Variants of a minibinder against a VapC45 PIN-like domain

We start with a 68-residue minibinder that lays its third helix across a largely helical face of the target, a VapC45 PIN-like domain-containing protein from Sphaerotilaceae.

Here is the target: MALNLKFLFDNNLSPHLAAGMAEFSKTDVRVAQVVHLRSRFAANTPDEIWLPALATEGGWSIISCDQFKKTTAERELVRRHGLCVFVLDKQWAGKPFWEMSANFVTWWPTILGVAELTSKAAYRVPYKRQGQKTLEQIRA

And here is the starting design: SAELAFYRRRRQAVREGMKKKGMTDAEIDSGKGTMKGADDVEFSQLLVLYAYYSLMVKESEEAEAAAQ

This is the structural model for those sequences.
Amino acid sequence: MALNLKFLFDNNLSPHLAAGMAEFSKTDVRVAQVVHLRSRFAANTPDEIWLPALATEGGWSIISCDQFKKTTAERELVRRHGLCVFVLDKQWAGKPFWEMSANFVTWWPTILGVAELTSKAAYRVPYKRQGQKTLEQIRA
Amino acid sequence: SAELAFYRRRRQAVREGMKKKGMTDAEIDSGKGTMKGADDVEFSQLLVLYAYYSLMVKESEEAEAAAQ
């Protein structure tokens, strides 16, 4: 039972976006925390440190860019520790802050719905939302 | 339309708040965001709201143009 969803925005995403989503989520009883990686860990903390730490706490979902999937070691850490990951796909690359942030806001309700139902999967988040209520599950 | 007018008013109100927080018009119009003030929750909220209302204005304008 996860009425205590927690989200961590990884270092490749704006701290402003994370803070904005935290504020928007304060009225959603399902959401306990929304944080940026740098608010919990130093900027150069290796994935081998912070990923297991989140797994030990439980209930965390990670918001990440496509680069997160590029190393076998990082993917294995996510799979081994049973984390939920939402991966912004390649189409998000190069978008200015205003445009990417706006599109992310439109996806947030869908991300919350998926996170509420699952705990050990990776999902692809496309750039443009066209009414989707779910996300494609991908290999972690 | 009333929807477009609503989003334009909201965008402008949010923009005014961002300027009171110290952003310049040039910074806002650059589209790049800022690294300043990340620990200011209200400021961060304004930035994300501005991004959202700017998208809504753009989509509403495109929808009206497509209906021509």
């Amino acid at each position: 039972m996860a009425l205590n969803l927690k989200f961590l925005f990884d270092n490749n995403l704006s701290p402003h976006l994370a803070a904005g989503m935290a504020e928007f989520s304060k009225t959603d009883v399902r959401v306990a925390q929304v944080v940026h990686l740098r608010s919990r860990f130093a900027a150069n903390t290796p994935d081998e440190i912070w990923l297991p730490a989140l797994a030990t706490e439980g209930g965390w979902s990670i918001i990440s860019c496509d680069q997160f999937k590029k190393t076998t070691a990082e993917r294995e850490l996510v799979r081994r520790h049973g984390l939920c990951v939402f991966v912004l796909d390649k189409q998000w690359a190069g978008k200015p802050f205003w445009e990417m942030s706006a599109n992310f806001v439109t996806w947030w309700p869908t991300i919350l719905g998926v996170a509420e139902l699952t705990s050990k999967a990776a999902y692809r988040v496309p750039y443009k939302r066209q009414g989707q209520k779910t996300l494609e599950q991908i290999r972690a | 339309s009333a929807e477009l007018a609503f989003y334009r008013r909201r965008r402008q109100a949010v923009r005014e708040g961002m300027k009171k927080k110290g952003m310049t018009d040039a910074e806002i119009d650059s589209g790049k965001g800022t690294m300043k003030g990340a620990d200011d929750v209200e400021f961060s909220q304004l930035l994300v709201l501005y991004a959202y209302y700017s998208l809504m204005v753009k989509e509403s304008e495109e929808a009206e143009a497509a209906a021509q």

Along that helix, the binder's Ser44 hydrogen-bonds to target His16, Val48 rests against target Leu17, Gly20 and Phe24, and Leu47, Tyr50 and Ala51 gather around target Trp98. The preceding loop offers backbone hydrogen bonds to target His16 and Phe97. None of these binders has been made or assayed, so every structure and outcome is a prediction.

1. We begin with G33V, and predicted binding is much stronger. In the binder's loop, Gly33 only grazes target Phe97, whereas valine settles against both Phe97 and Trp98. The binder's Met23 also comes into contact with that tryptophan. The likely benefit is that a nonpolar side chain now covers aromatic surface that glycine leaves open. This mutant becomes the current lead.

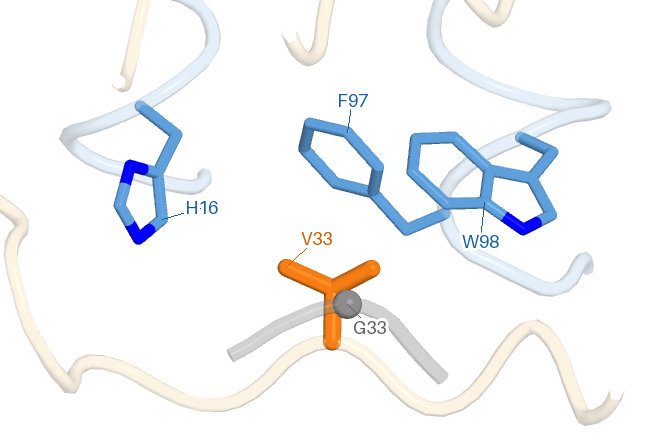
G33V beside target His16, Phe97 and Trp98, with the old side chain in gray, the new in orange and target residues in blue. In every panel, a dashed line is a polar contact in that particular model; some don't hold up in repeat predictions, and the text doesn't count them.

2. Nearby in the loop we try G31L, which the calculation strongly disfavors. Gly31 now just brushes target Pro96, Phe97 and Trp98. Leucine makes fuller contact with Trp98, but the binder's Met23 loses that ring and its Ala51 loses target Ser101. The added bulk seems to unsettle the surrounding fit, so glycine stays.

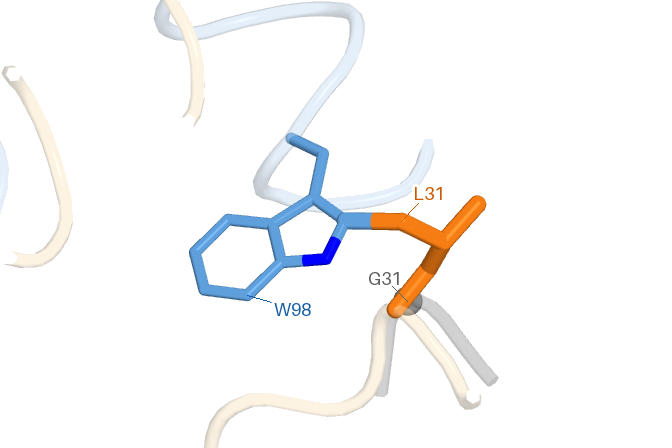
G31L next to target Trp98.

3. With K21F, A51G and A67E together, predicted binding is weaker. Binder positions 21 and 67, in the first and third helices, have no lasting target contact before or after. Ala51 nestles against target Trp98, Ser101 and Ala102, which glycine hardly reaches. Losing that methyl group, along with alanine's preference for a helix, is a plausible cause, though it is not tested alone. The current lead stands.

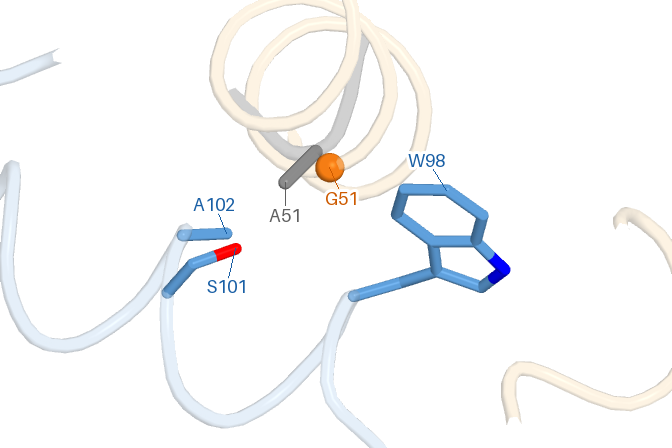
A51G among target Trp98, Ser101 and Ala102.

4. The mutant carrying M18L, Q45Y and L47Q is predicted to bind far more weakly. In the current lead, first-helix Met18 touches target Trp98, third-helix Gln45 lies against target Glu23 and Phe24, and Leu47 meets target His16, Phe97 and Trp98. The mutant cannot be placed reliably, so its contacts are unknown. A polar amide among the rings around position 47 may be costly, but we cannot separate the three mutations, and none is kept.

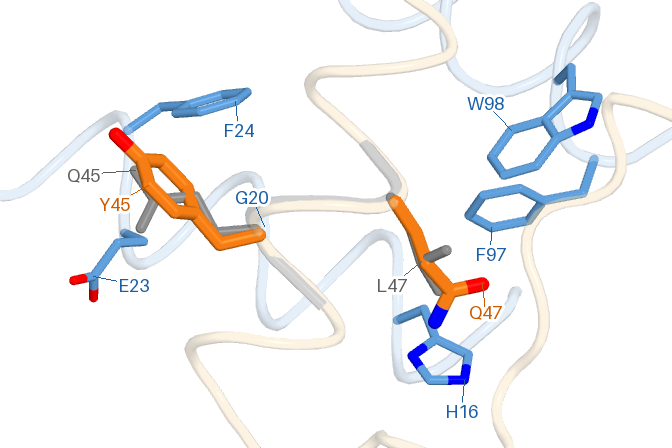
Q45Y and L47Q, overlaid on the current lead's pose, with target His16, Gly20, Glu23, Phe24, Phe97 and Trp98.

5. Next come M23L, T34N and Q45N, and the predicted effect is strongly negative. Beforehand, the binder's loop residue Met23 leans on target Trp98, Thr34 makes a backbone hydrogen bond to target His16, and Gln45 contacts target Glu23 and Phe24. Afterward, no dependable binding geometry emerges. Several parts of the interface change at once, so the cause stays open and we keep the current lead.

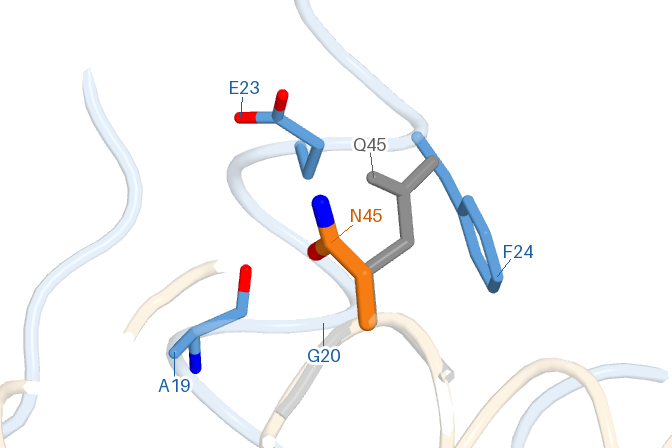
Q45N, superimposed on the current lead's pose, near target Ala19, Gly20, Glu23 and Phe24.

6. Q45L on its own leaves predicted binding about the same. Leucine lies against target Glu23 and Phe24 just as glutamine does, which suggests that the amide is dispensable and that a hydrocarbon of similar size can fill the space. The current lead keeps Gln45.

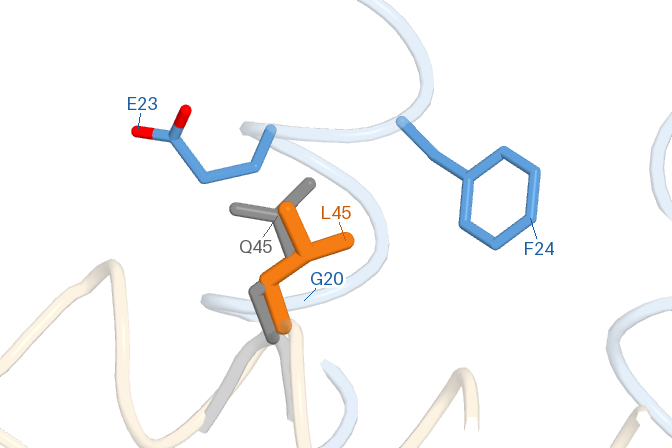
Q45L with target Gly20, Glu23 and Phe24.

7. Back in the loop, A38R makes predicted binding much weaker. The binder's Ala38 sits against target Pro15, a small nonpolar contact, and with arginine there the position of the whole binder becomes uncertain. A long, charged side chain probably fits poorly where a methyl group meets a proline ring. Alanine remains.

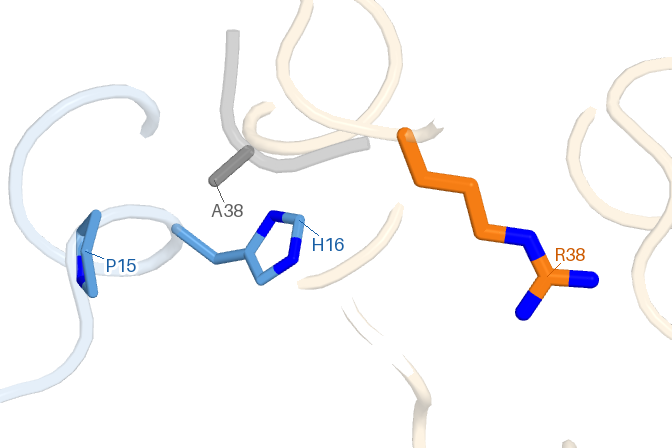
A38R, laid over the current lead's pose, beside target Pro15 and His16.

8. Now take G31M, whose predicted effect is large and negative. Methionine rests on target Trp98, which glycine only skims. Elsewhere, binder Lys36 loses its backbone hydrogen bond to target His16, Ser44 parts from target Ala19, and Gln45 from target Phe24. As with leucine, a local gain comes with distant losses, so we infer that this loop position has little room for bulk, and we retain glycine.

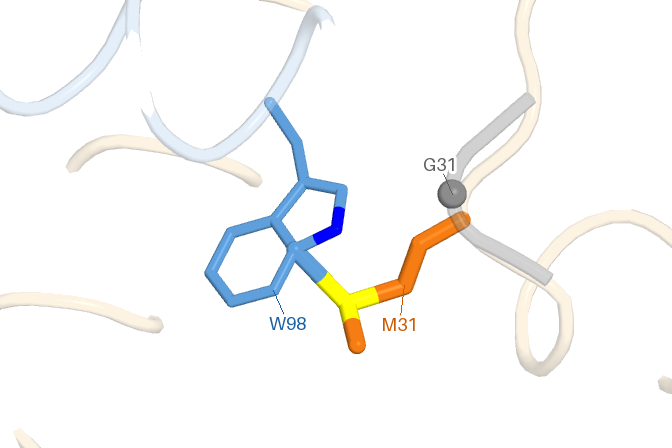
G31M alongside target Trp98.

9. The combination of G31N, K36E and A51R is heavily disfavored by the calculation. It alters the binder's loop glycine, the lysine whose backbone bonds to target His16, and the alanine tucked against target Trp98, Ser101 and Ala102. No trustworthy complex results. Crowding at position 31 or 51 is a reasonable guess, though the charge reversal at 36 could also matter. All three are dropped.

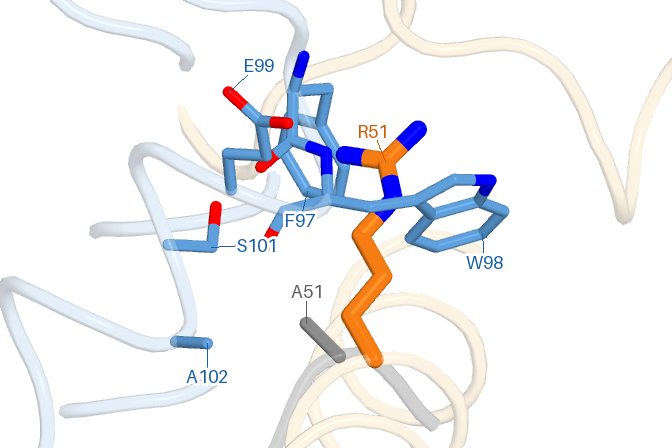
A51R, placed on the current lead's pose, with target Phe97, Trp98, Glu99, Ser101 and Ala102.

10. For M18D, Q45I and A51V, predicted binding is far weaker. The mutant has no reliable placement, so we reason from the old contacts. Aspartate would put a charge where Met18 meets target Trp98. Isoleucine and valine branch close to the backbone, which could strain the helix or crowd target Phe24 and Ala102, respectively. Any of these may contribute, and the current lead is unchanged.

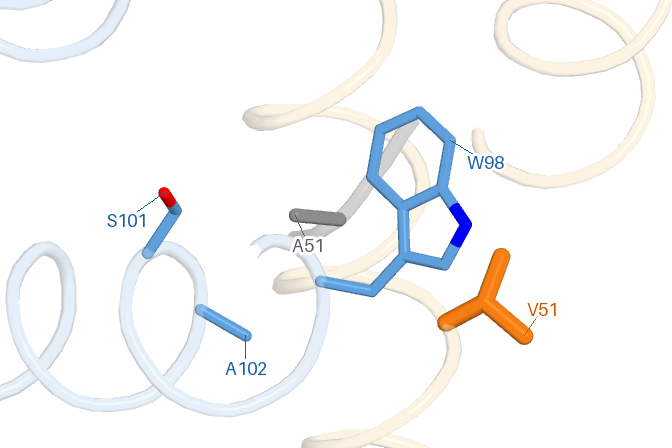
A51V, overlaid on the current lead's pose, among target Trp98, Ser101 and Ala102.

11. Making L47I, Y50A and Y52W in the third helix has a strongly negative predicted effect. Originally, binder Leu47 contacts target His16, Phe97 and Trp98, Tyr50 flanks that same tryptophan, and Tyr52 covers target Val105. The new contacts cannot be read with confidence. Since all the replacements are nonpolar, shape and size appear to matter here, although we cannot say at which position. We set the mutant aside.

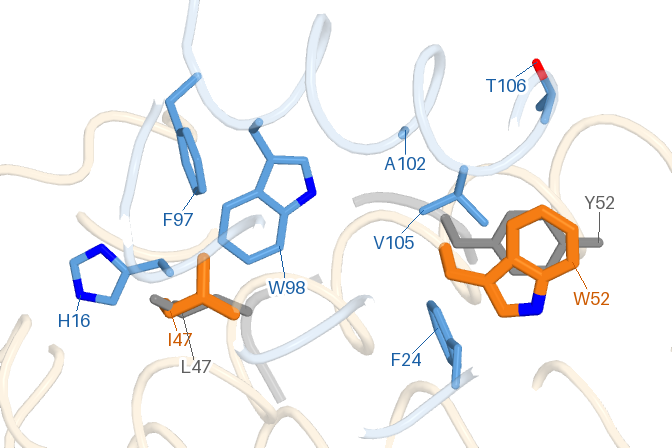
L47I and Y52W with target His16, Phe24, Phe97, Trp98, Ala102, Val105 and Thr106.

12. With L49E, also in the third helix, the design is predicted to bind more weakly. Both leucine and glutamate touch target Phe24, so the contacts alone do not explain it. Presumably a carboxylate gives up some of its surrounding water beside the ring and gets little in return. Leucine stays.

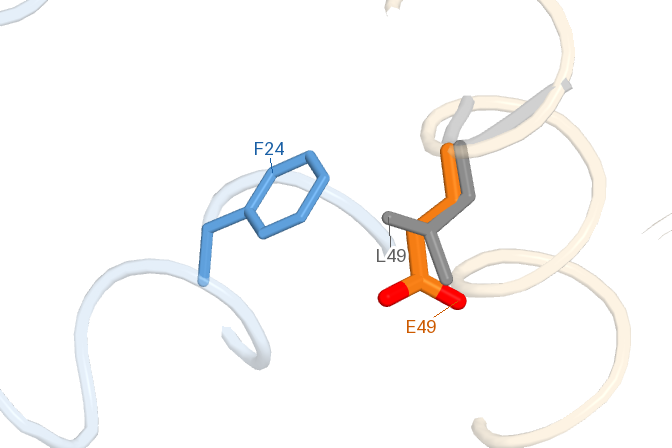
L49E next to target Phe24.

13. The single mutation S44P is strongly disfavored by the calculation. Binder Ser44 hydrogen-bonds to target His16 and fits closely against it and Ala19, whereas the proline mutant finds no convincing arrangement on the target. Proline lacks both the hydroxyl and the backbone NH, so it may cost that bond and distort the helix too. We keep serine.

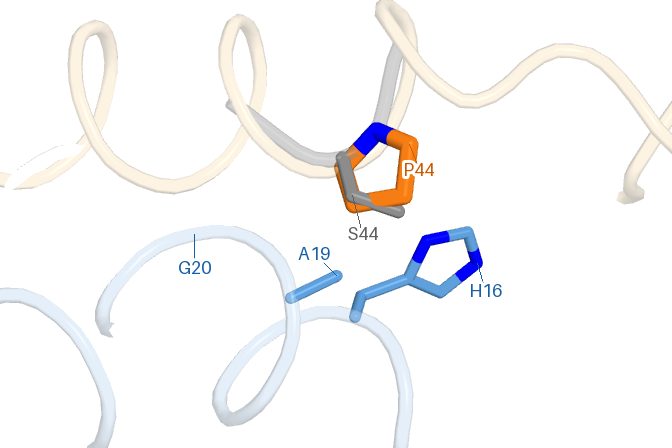
S44P, superimposed on the current lead's pose, with target His16, Ala19 and Gly20.

14. When V41I, F43I and S44T arrive together, predicted binding is much weaker. Early in the binder's third helix, Val41 grazes target Glu23, while Phe43 and Ser44 both engage target His16. The mutant's placement is too uncertain to interpret. Threonine retains a hydroxyl, but its extra methyl may crowd the site, and the lost ring at position 43 is an equally plausible cause. None of these carries forward.

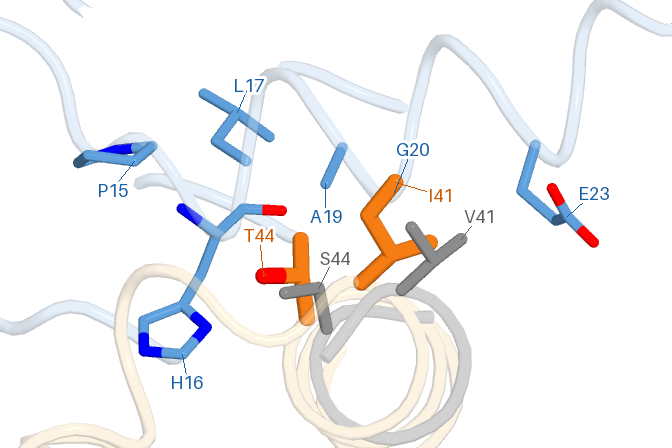
S44T and V41I, laid over the current lead's pose, with target Pro15, His16, Leu17, Ala19, Gly20 and Glu23.

15. We return to the loop with M35D, and the mutant is predicted to bind more tightly. Binder Met35 rests on target Pro15. Aspartate preserves that contact and adds a salt bridge to target Arg38, which probably accounts for the gain. Compare the glutamate at binder position 49, which meets an aromatic ring: here the acid has a positive partner. This becomes the current lead, carrying G33V and M35D.

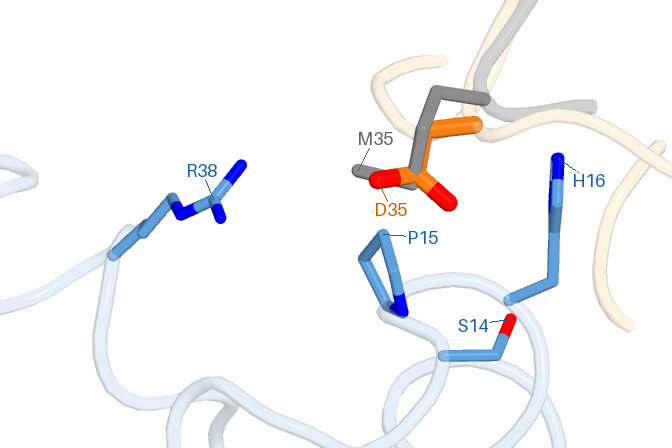
M35D with target Ser14, Pro15, His16 and Arg38.

16. To that design we add M18L, V33I and Q45L, and the predicted effect is positive. Binder Leu18 only skims target Trp98, where methionine makes fuller contact. Ile33 keeps valine's contacts with target Phe97 and Trp98, and Leu45 keeps glutamine's with target Glu23 and Phe24. Because Q45L alone is about neutral in the earlier lead, better coverage of the rings by isoleucine is a tempting explanation, but neither the contacts nor any single mutant establishes it. All three mutations are kept.

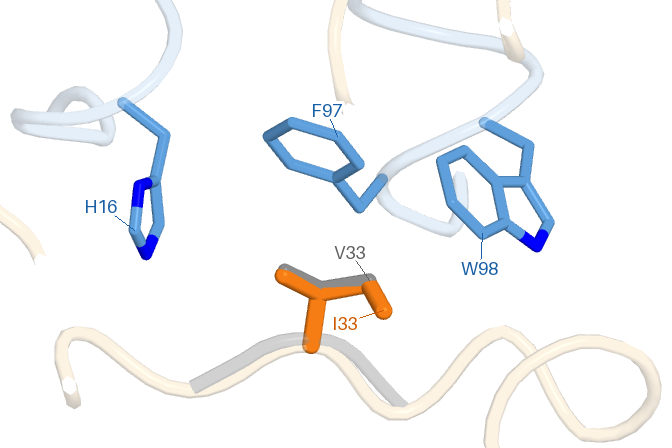
V33I beside target His16, Phe97 and Trp98.

That mutant is the best design overall. It differs from the start by M18L, G33I, M35D and Q45L, and its predicted binding is far stronger, with a confidently modelled interface.

Here is its sequence: SAELAFYRRRRQAVREGLKKKGMTDAEIDSGKITDKGADDVEFSLLLVLYAYYSLMVKESEEAEAAAQ

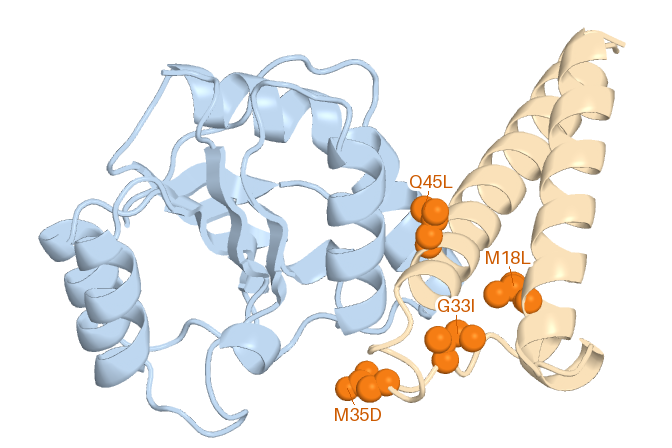
The whole final complex, with the target in pale blue, the binder in pale orange and the side chains that differ from the start as orange spheres.

So what does this target want? In the binder's loop, the predictions favor a branched nonpolar side chain at position 33, over target Phe97 and Trp98, and aspartate at 35, paired with target Arg38. They also favor keeping the binder's Gly31 and Ala38 small, with the backbone at 34 and 36 bonded to target His16.

Along the third helix, the favored design holds target His16 with an aromatic Phe43 and a small, hydrogen-bonding Ser44, and surrounds target Trp98 with Leu47, Tyr50 and a compact Ala51. Nonpolar Val48 and Leu49 meet target Phe24, while position 45 accepts glutamine or leucine. Tyr52 and Leu55 extend the contact to target Val105 and Ala102. Several of these residues are changed only in groups, and Val48 and Leu55 not at all, so their individual importance is less certain.

The predictions argue against bulk at binder position 31, arginine at 38, proline at 44 and an acid at 49, and more tentatively against replacing Leu47 or Ala51. They favor closely fitted nonpolar side chains on the target's aromatic rings, with charge placed where an opposite charge can meet it.